# Substitutions in a helical minibinder against a Gemmatimonadota restriction endonuclease domain protein

The binder covers a largely nonpolar surface formed by helices of the target and bordered by a strand, a loop and several charged side chains. The target is a restriction endonuclease domain-containing protein from unclassified Gemmatimonadota, possibly represented here by a single domain.

Target sequence: MSYVLKLRDVIVGRSDLAQRDADRRTAHGAFRPGLGWELVEPIFALLPVGDVDASDEQRSRYRRARDTLALVLYAPNGALVETSRIDITPDAASSTGLTLDVGIVDETFWRR

Starting binder sequence: MELTEEEREENRRRRRELERRLDEQIEKIQKLRNQILAYEARRASGDDDDDDDDLSEELYRARKEFRKAVKVWQELFEELIDLQAQ

Every structure and every verdict on binding below comes from prediction, not from measurement.

The 86-residue binder meets the target with two helices. The first runs past target L7, R8 and L35, while the second extends from target E38 and L39 across I43 and L69 to R61 and R64. Each variant is compared with the parent, the best design at that point. Residues belong to the binder unless identified as the target's.

## D to H at position 82 and Q to L at position 84

This variant is computed to be unfavorable. Near the end of the second helix, H82 gives up the salt bridge to target R61, and L84 touches target T68 without the former hydrogen bond. I81 also loses its backbone hydrogen bond to target R64. This edge may prefer polar partners.

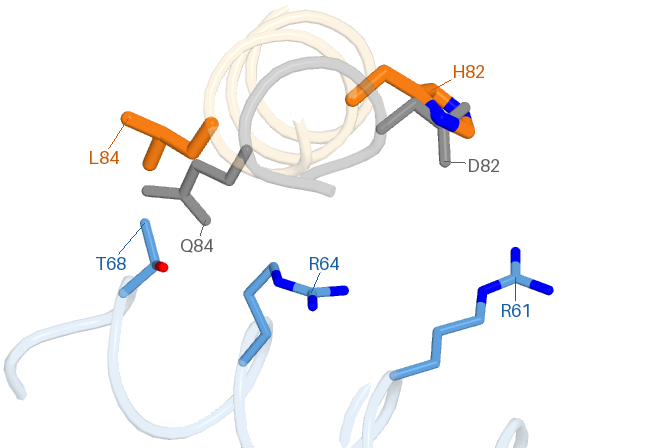
Positions 82 (D to H) and 84 (Q to L) near target R61, R64 and T68, with old side chains gray, new ones orange and target residues blue. These views use one predicted model apiece and draw its polar contacts as dashes; the text counts only contacts that most of the models share.

## Q to K at position 74 and Q to E at position 84

The pair is computed to be strongly unfavorable. Q74, in the second helix, hydrogen-bonds to the backbone of target E38 and L39, whereas K74 only rests against target P42. E84 keeps the bond to target T68, but both it and I81 lose hold of target R64. Either substitution could be responsible.

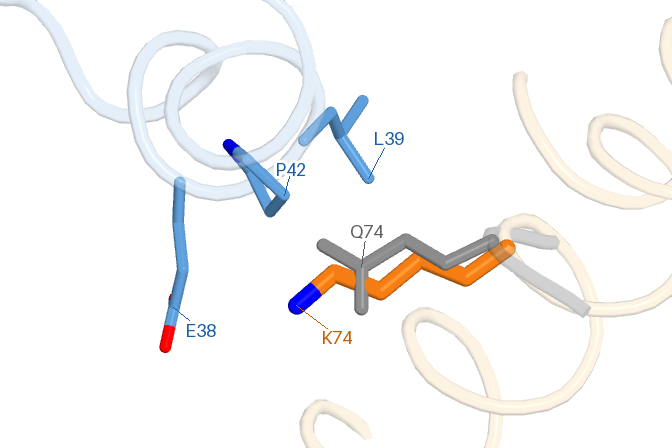
Q to K at position 74, with target E38, L39 and P42.

## I to A at position 81 and A to Y at position 85

Here too the computed effect is strongly unfavorable, and no reliable binding arrangement emerges. In the parent, I81 lies among target R61, R64, A65 and T68, while A85 grazes target R64. Alanine may leave a gap, or tyrosine may crowd the helix end.

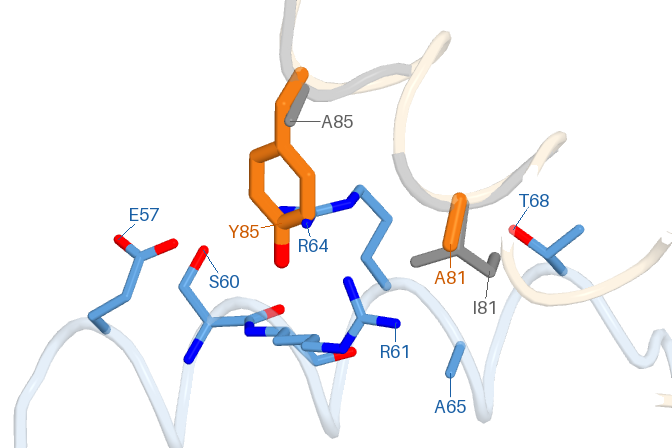
Positions 81 (I to A) and 85 (A to Y), overlaid on the parent's pose near target R61, R64, A65 and T68.

## N to Q at position 34, Q to K at position 74 and A to G at position 85

Together these are computed to be unfavorable. Position 34 makes no lasting contact in either form, and position 85 still only brushes target R64. The clearest difference is that K74 forfeits the backbone hydrogen bonds to target E38 and L39, although glycine could also weaken the helix.

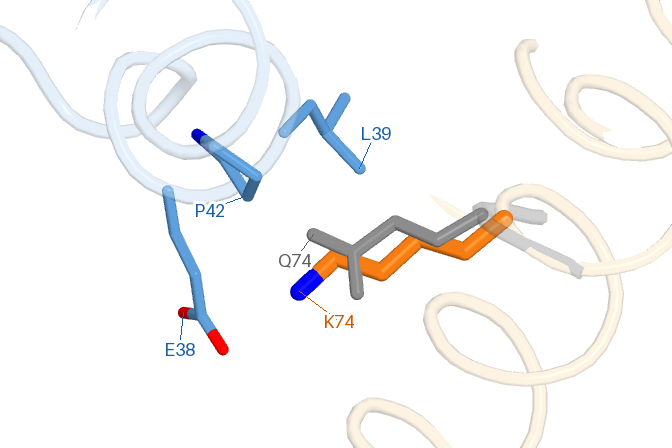
Q to K at position 74, beside target E38, L39 and P42.

## Q to I at position 74

On its own, this substitution is computed to be unfavorable. Isoleucine reaches target P42, but its side chain cannot hydrogen-bond to the target backbone. New contacts from Q30 and I36 do not compensate, which suggests that position 74 needs a hydrogen-bond donor.

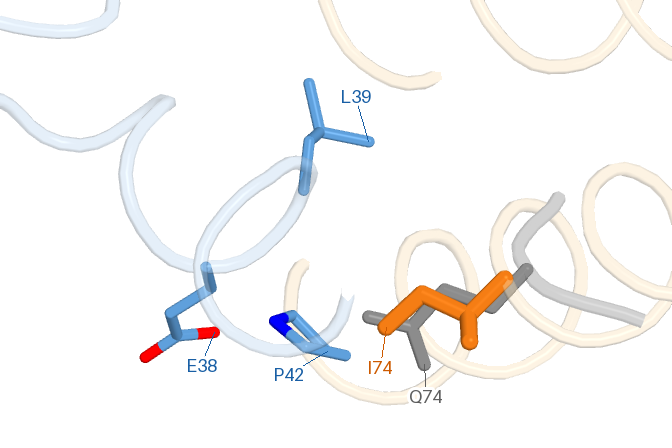
Q to I at position 74, with target E38, L39 and P42.

## V to A at position 70, I to E at position 81 and A to H at position 85

The combination is computed to be unfavorable, and the binder adopts a different pose. A70 meets target P42 instead of E38 and L39, and H85 skims target D53. E81 leaves the site isoleucine occupied and sits near target D51, where the like charges probably repel.

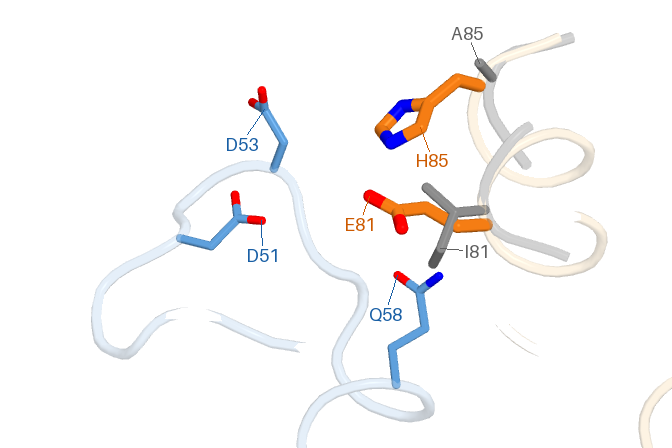
Positions 81 (I to E) and 85 (A to H) near target D51, D53 and Q58, with the parent overlaid on the new pose.

## V to A at position 70

Taken alone, alanine is computed to be favorable, and this variant becomes the parent. Valine presses against target E38 and L39, while alanine hardly reaches L39. I36 and L37 now contact target L35, so the smaller side chain may let both helices settle more comfortably.

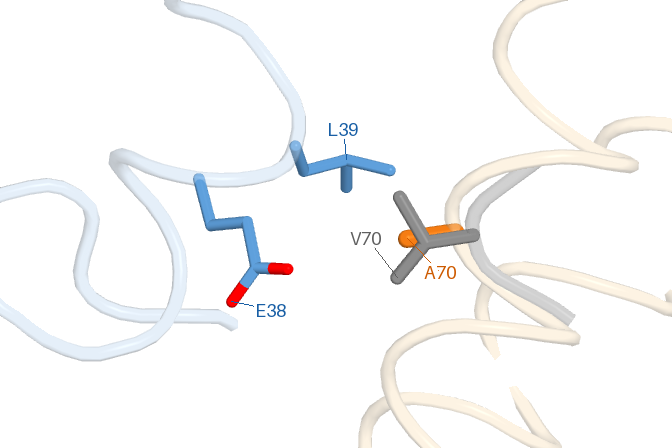
V to A at position 70, facing target E38 and L39.

## R to K at position 33, F to I at position 77 and Q to T at position 84

These substitutions are computed to be strongly unfavorable, leaving the placement of the binder uncertain. In the parent, R33 touches target I11 and L35, F77 covers target I43, A65, T68 and L69, and Q84 bonds to target T68. Loss of the central ring is a plausible cause, though it is not isolated.

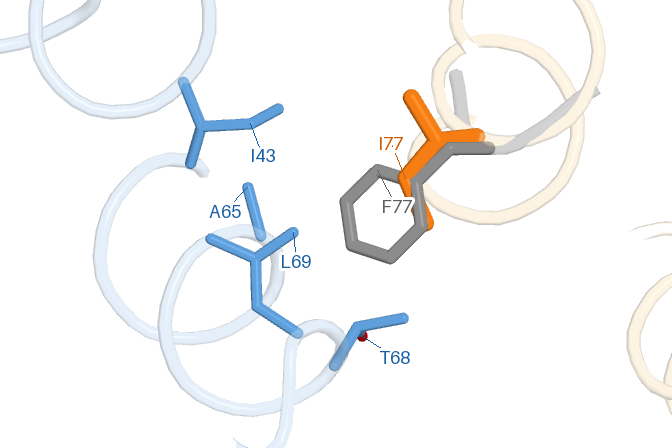
F to I at position 77, with target I43, A65, T68 and L69.

## Q to H at position 30, F to Y at position 77 and E to F at position 78

This set is computed to be favorable and is carried forward. Y77 keeps the ring's contacts and adds hydrogen bonds to the backbone of target A65 and L69. Whereas E78 scarcely reaches target R61, F78 covers target P42, I43 and L46, a nonpolar patch suited to an aromatic ring. On the first helix, H30 retains contact with target D9 but not V10. The gain cannot be assigned to one substitution.

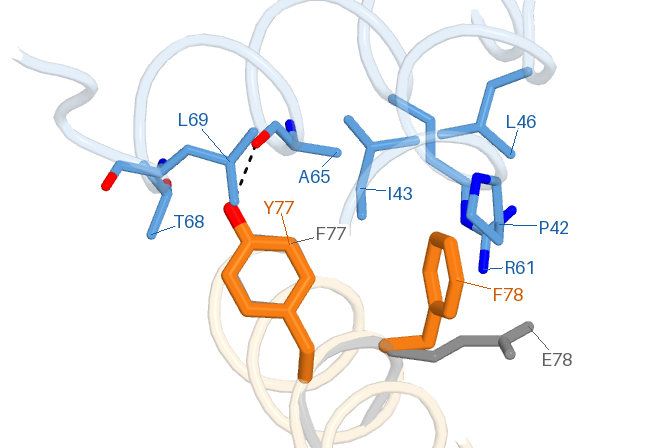
Positions 77 (F to Y) and 78 (E to F), with target P42, I43, L46, A65 and L69.

## I to M at position 26, L to A at position 37 and I to Y at position 81

The computed result is strongly unfavorable. M26 keeps target L7 but loses R8, and A37 no longer reaches target L35. Y81 stays against target R64 and A65, without the T68 contact or the backbone hydrogen bond. The interface appears to thin at several points at once.

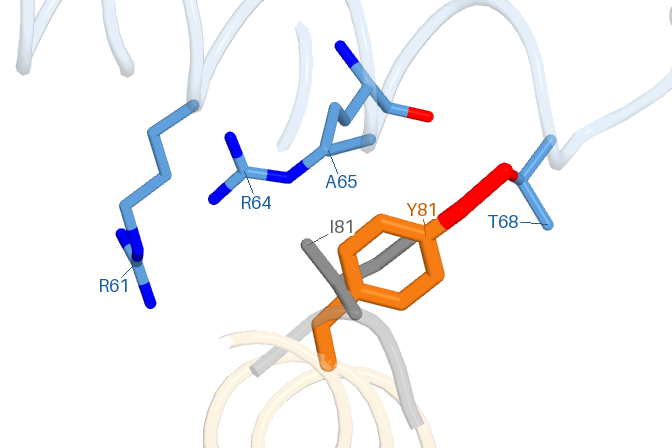
I to Y at position 81, near target R61, R64, A65 and T68.

## H to D at position 30 and W to I at position 73

This pair is computed to be unfavorable. W73 spans target L7, L39 and L69, of which the smaller isoleucine reaches only L39. D30 makes only glancing contact with target D9 and V10, and brings an acid near an acid. Both changes may contribute.

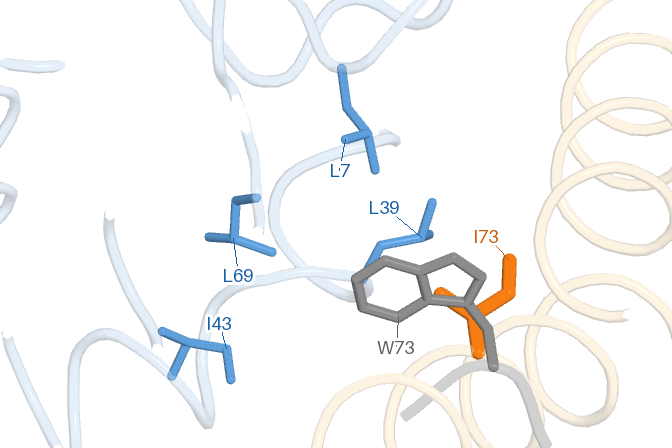
W to I at position 73, with target L7, L39, I43 and L69.

## R to E at position 33 and L to F at position 37

Computed to be favorable, this variant becomes the parent. E33 retains the contact with target L35, adds V10, and hydrogen-bonds to the backbone of target I11. F37 turns from target L35 to the I11 side chain, which R33 previously touched. Together they plausibly secure the first helix to the target strand.

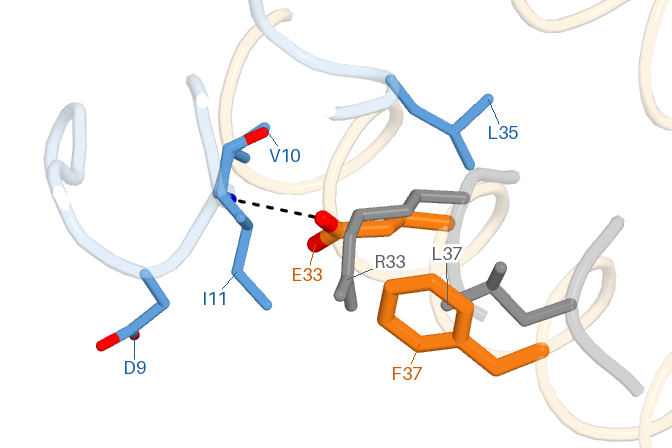
Positions 33 (R to E) and 37 (L to F), with target D9, V10, I11 and L35.

## R to L at position 21 and Q to K at position 74

The computed effect is neutral, so the parent stays. Position 21 remains away from the target. This time K74 keeps a backbone hydrogen bond to target E38 and forms a salt bridge with it, perhaps offsetting the lost bond to target L39.

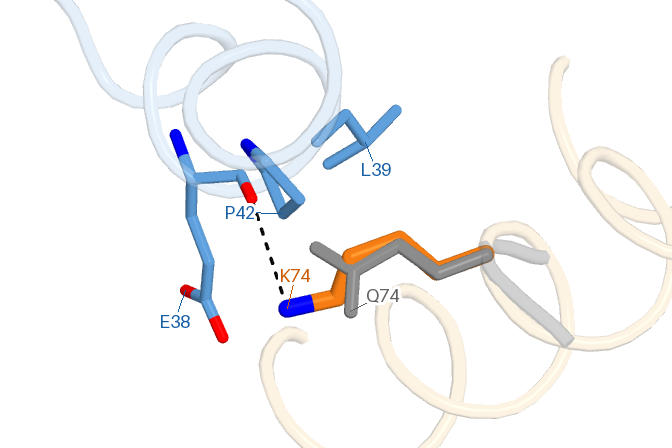
Q to K at position 74, alongside target E38, L39 and P42.

## E to N at position 27 and F to L at position 37

Predicted binding is essentially unchanged, and neither substitution is kept. Position 27 only grazes target R8 in both forms. L37 returns from target I11 to L35, suggesting that either nonpolar contact serves and that E33 may account for more of the earlier gain.

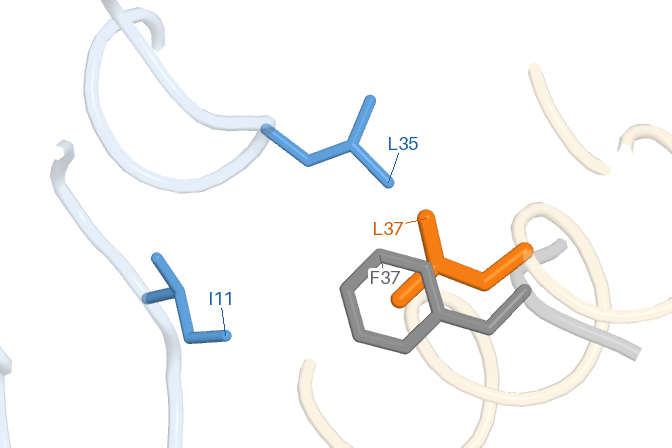
F to L at position 37, with target I11 and L35.

## Q to K at position 74

Lysine alone is also computed to be neutral and is not adopted. It again bonds to both the backbone and side chain of target E38, while R67 loses contact with that residue. Lysine thus seems acceptable when it can reach the target backbone, which it fails to do in the earlier variants of the starting design.

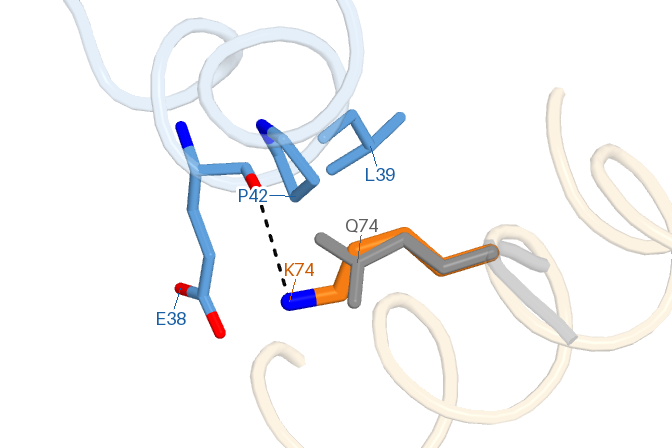
The single substitution of Q to K at position 74, with target E38, L39 and P42.

## F to K at position 66 and D to A at position 82

The two are computed to be unfavorable. F66, in the second helix, lies against target L35 and L39. K66 loses L39 but gains a hydrogen bond to the target L35 backbone and a salt bridge to target E38. A82 drops the bridge to target R61, and the first helix loses contact with target V10. The new polar bonds apparently do not repay these losses.

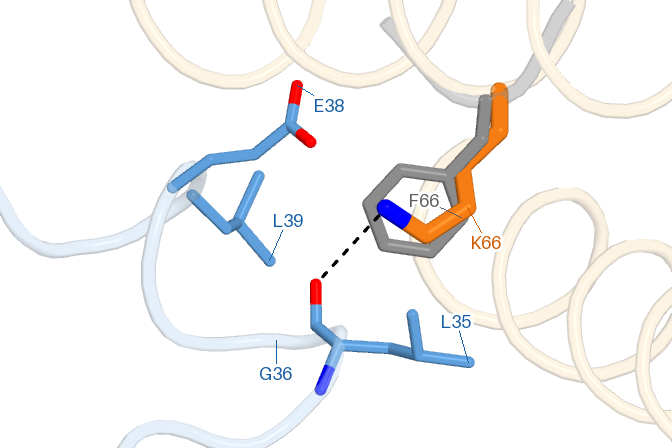
F to K at position 66, near target L35, G36, E38 and L39.

## Q to K at position 74 and Y to F at position 77

This variant is computed to be neutral, leaving the parent in place. K74 pairs with target E38 as before. F77 loses the hydroxyl's hydrogen bonds but still covers target I43, A65, T68 and L69. Since lysine alone is neutral, the ring appears to matter more than the hydroxyl, which points toward F78 or H30 as the source of the gain they shared with Y77.

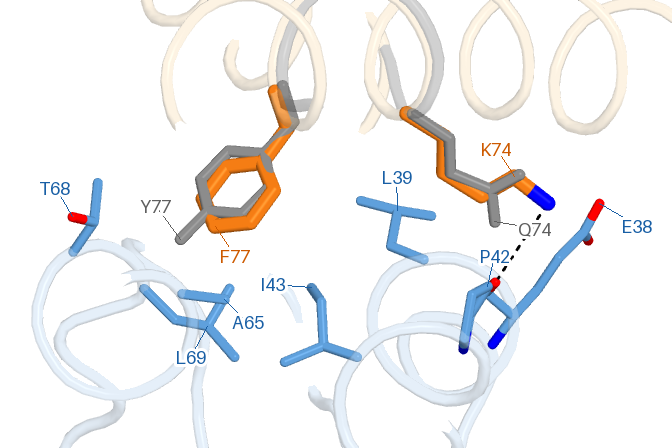
Positions 74 (Q to K) and 77 (Y to F), with target E38, L39, P42, I43, A65, T68 and L69.

## The resulting design and what the target favors

The best design carries H30, E33, F37, A70, Y77 and F78. It is computed to be far more favorable than the start, with a confidently predicted interface.

Final binder sequence: MELTEEEREENRRRRRELERRLDEQIEKIHKLENQIFAYEARRASGDDDDDDDDLSEELYRARKEFRKAAKVWQELYFELIDLQAQ

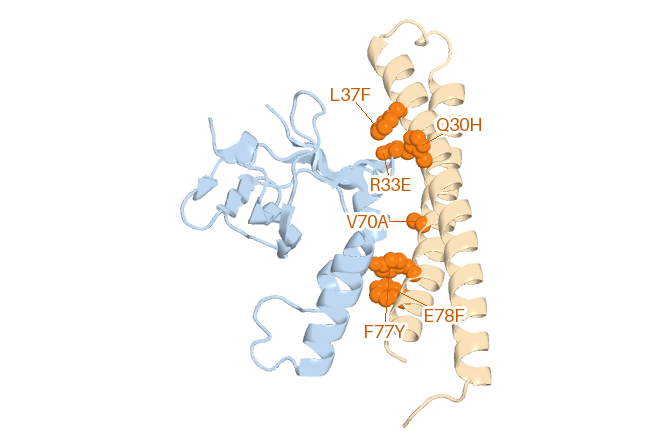
The final complex, with the target pale blue, the binder pale orange and side chains that differ from the start as orange spheres.

The predictions favor an aromatic core on the second helix: W73 across target L7, L39 and L69, Y or F at position 77 over target I43 and A65, and F78 on target P42, I43 and L46. F66 and I81 flank this core, with a small alanine at position 70. Position 74 suits a donor that reaches the target E38 backbone, either glutamine or, in the later parent, lysine.

On the first helix, the favored design places I26 against target L7 and V10, E33 at the target I11 backbone, and F or L at position 37. At the rim, D23 and D82 pair with target R8 and R61, and Q84 bonds to target T68.

The predictions argue against isoleucine at position 74. More tentatively, because these substitutions come only in combinations, they discourage shrinking the rings at positions 73 and 77, placing a charge at position 66, replacing I81, or giving up D82 and Q84.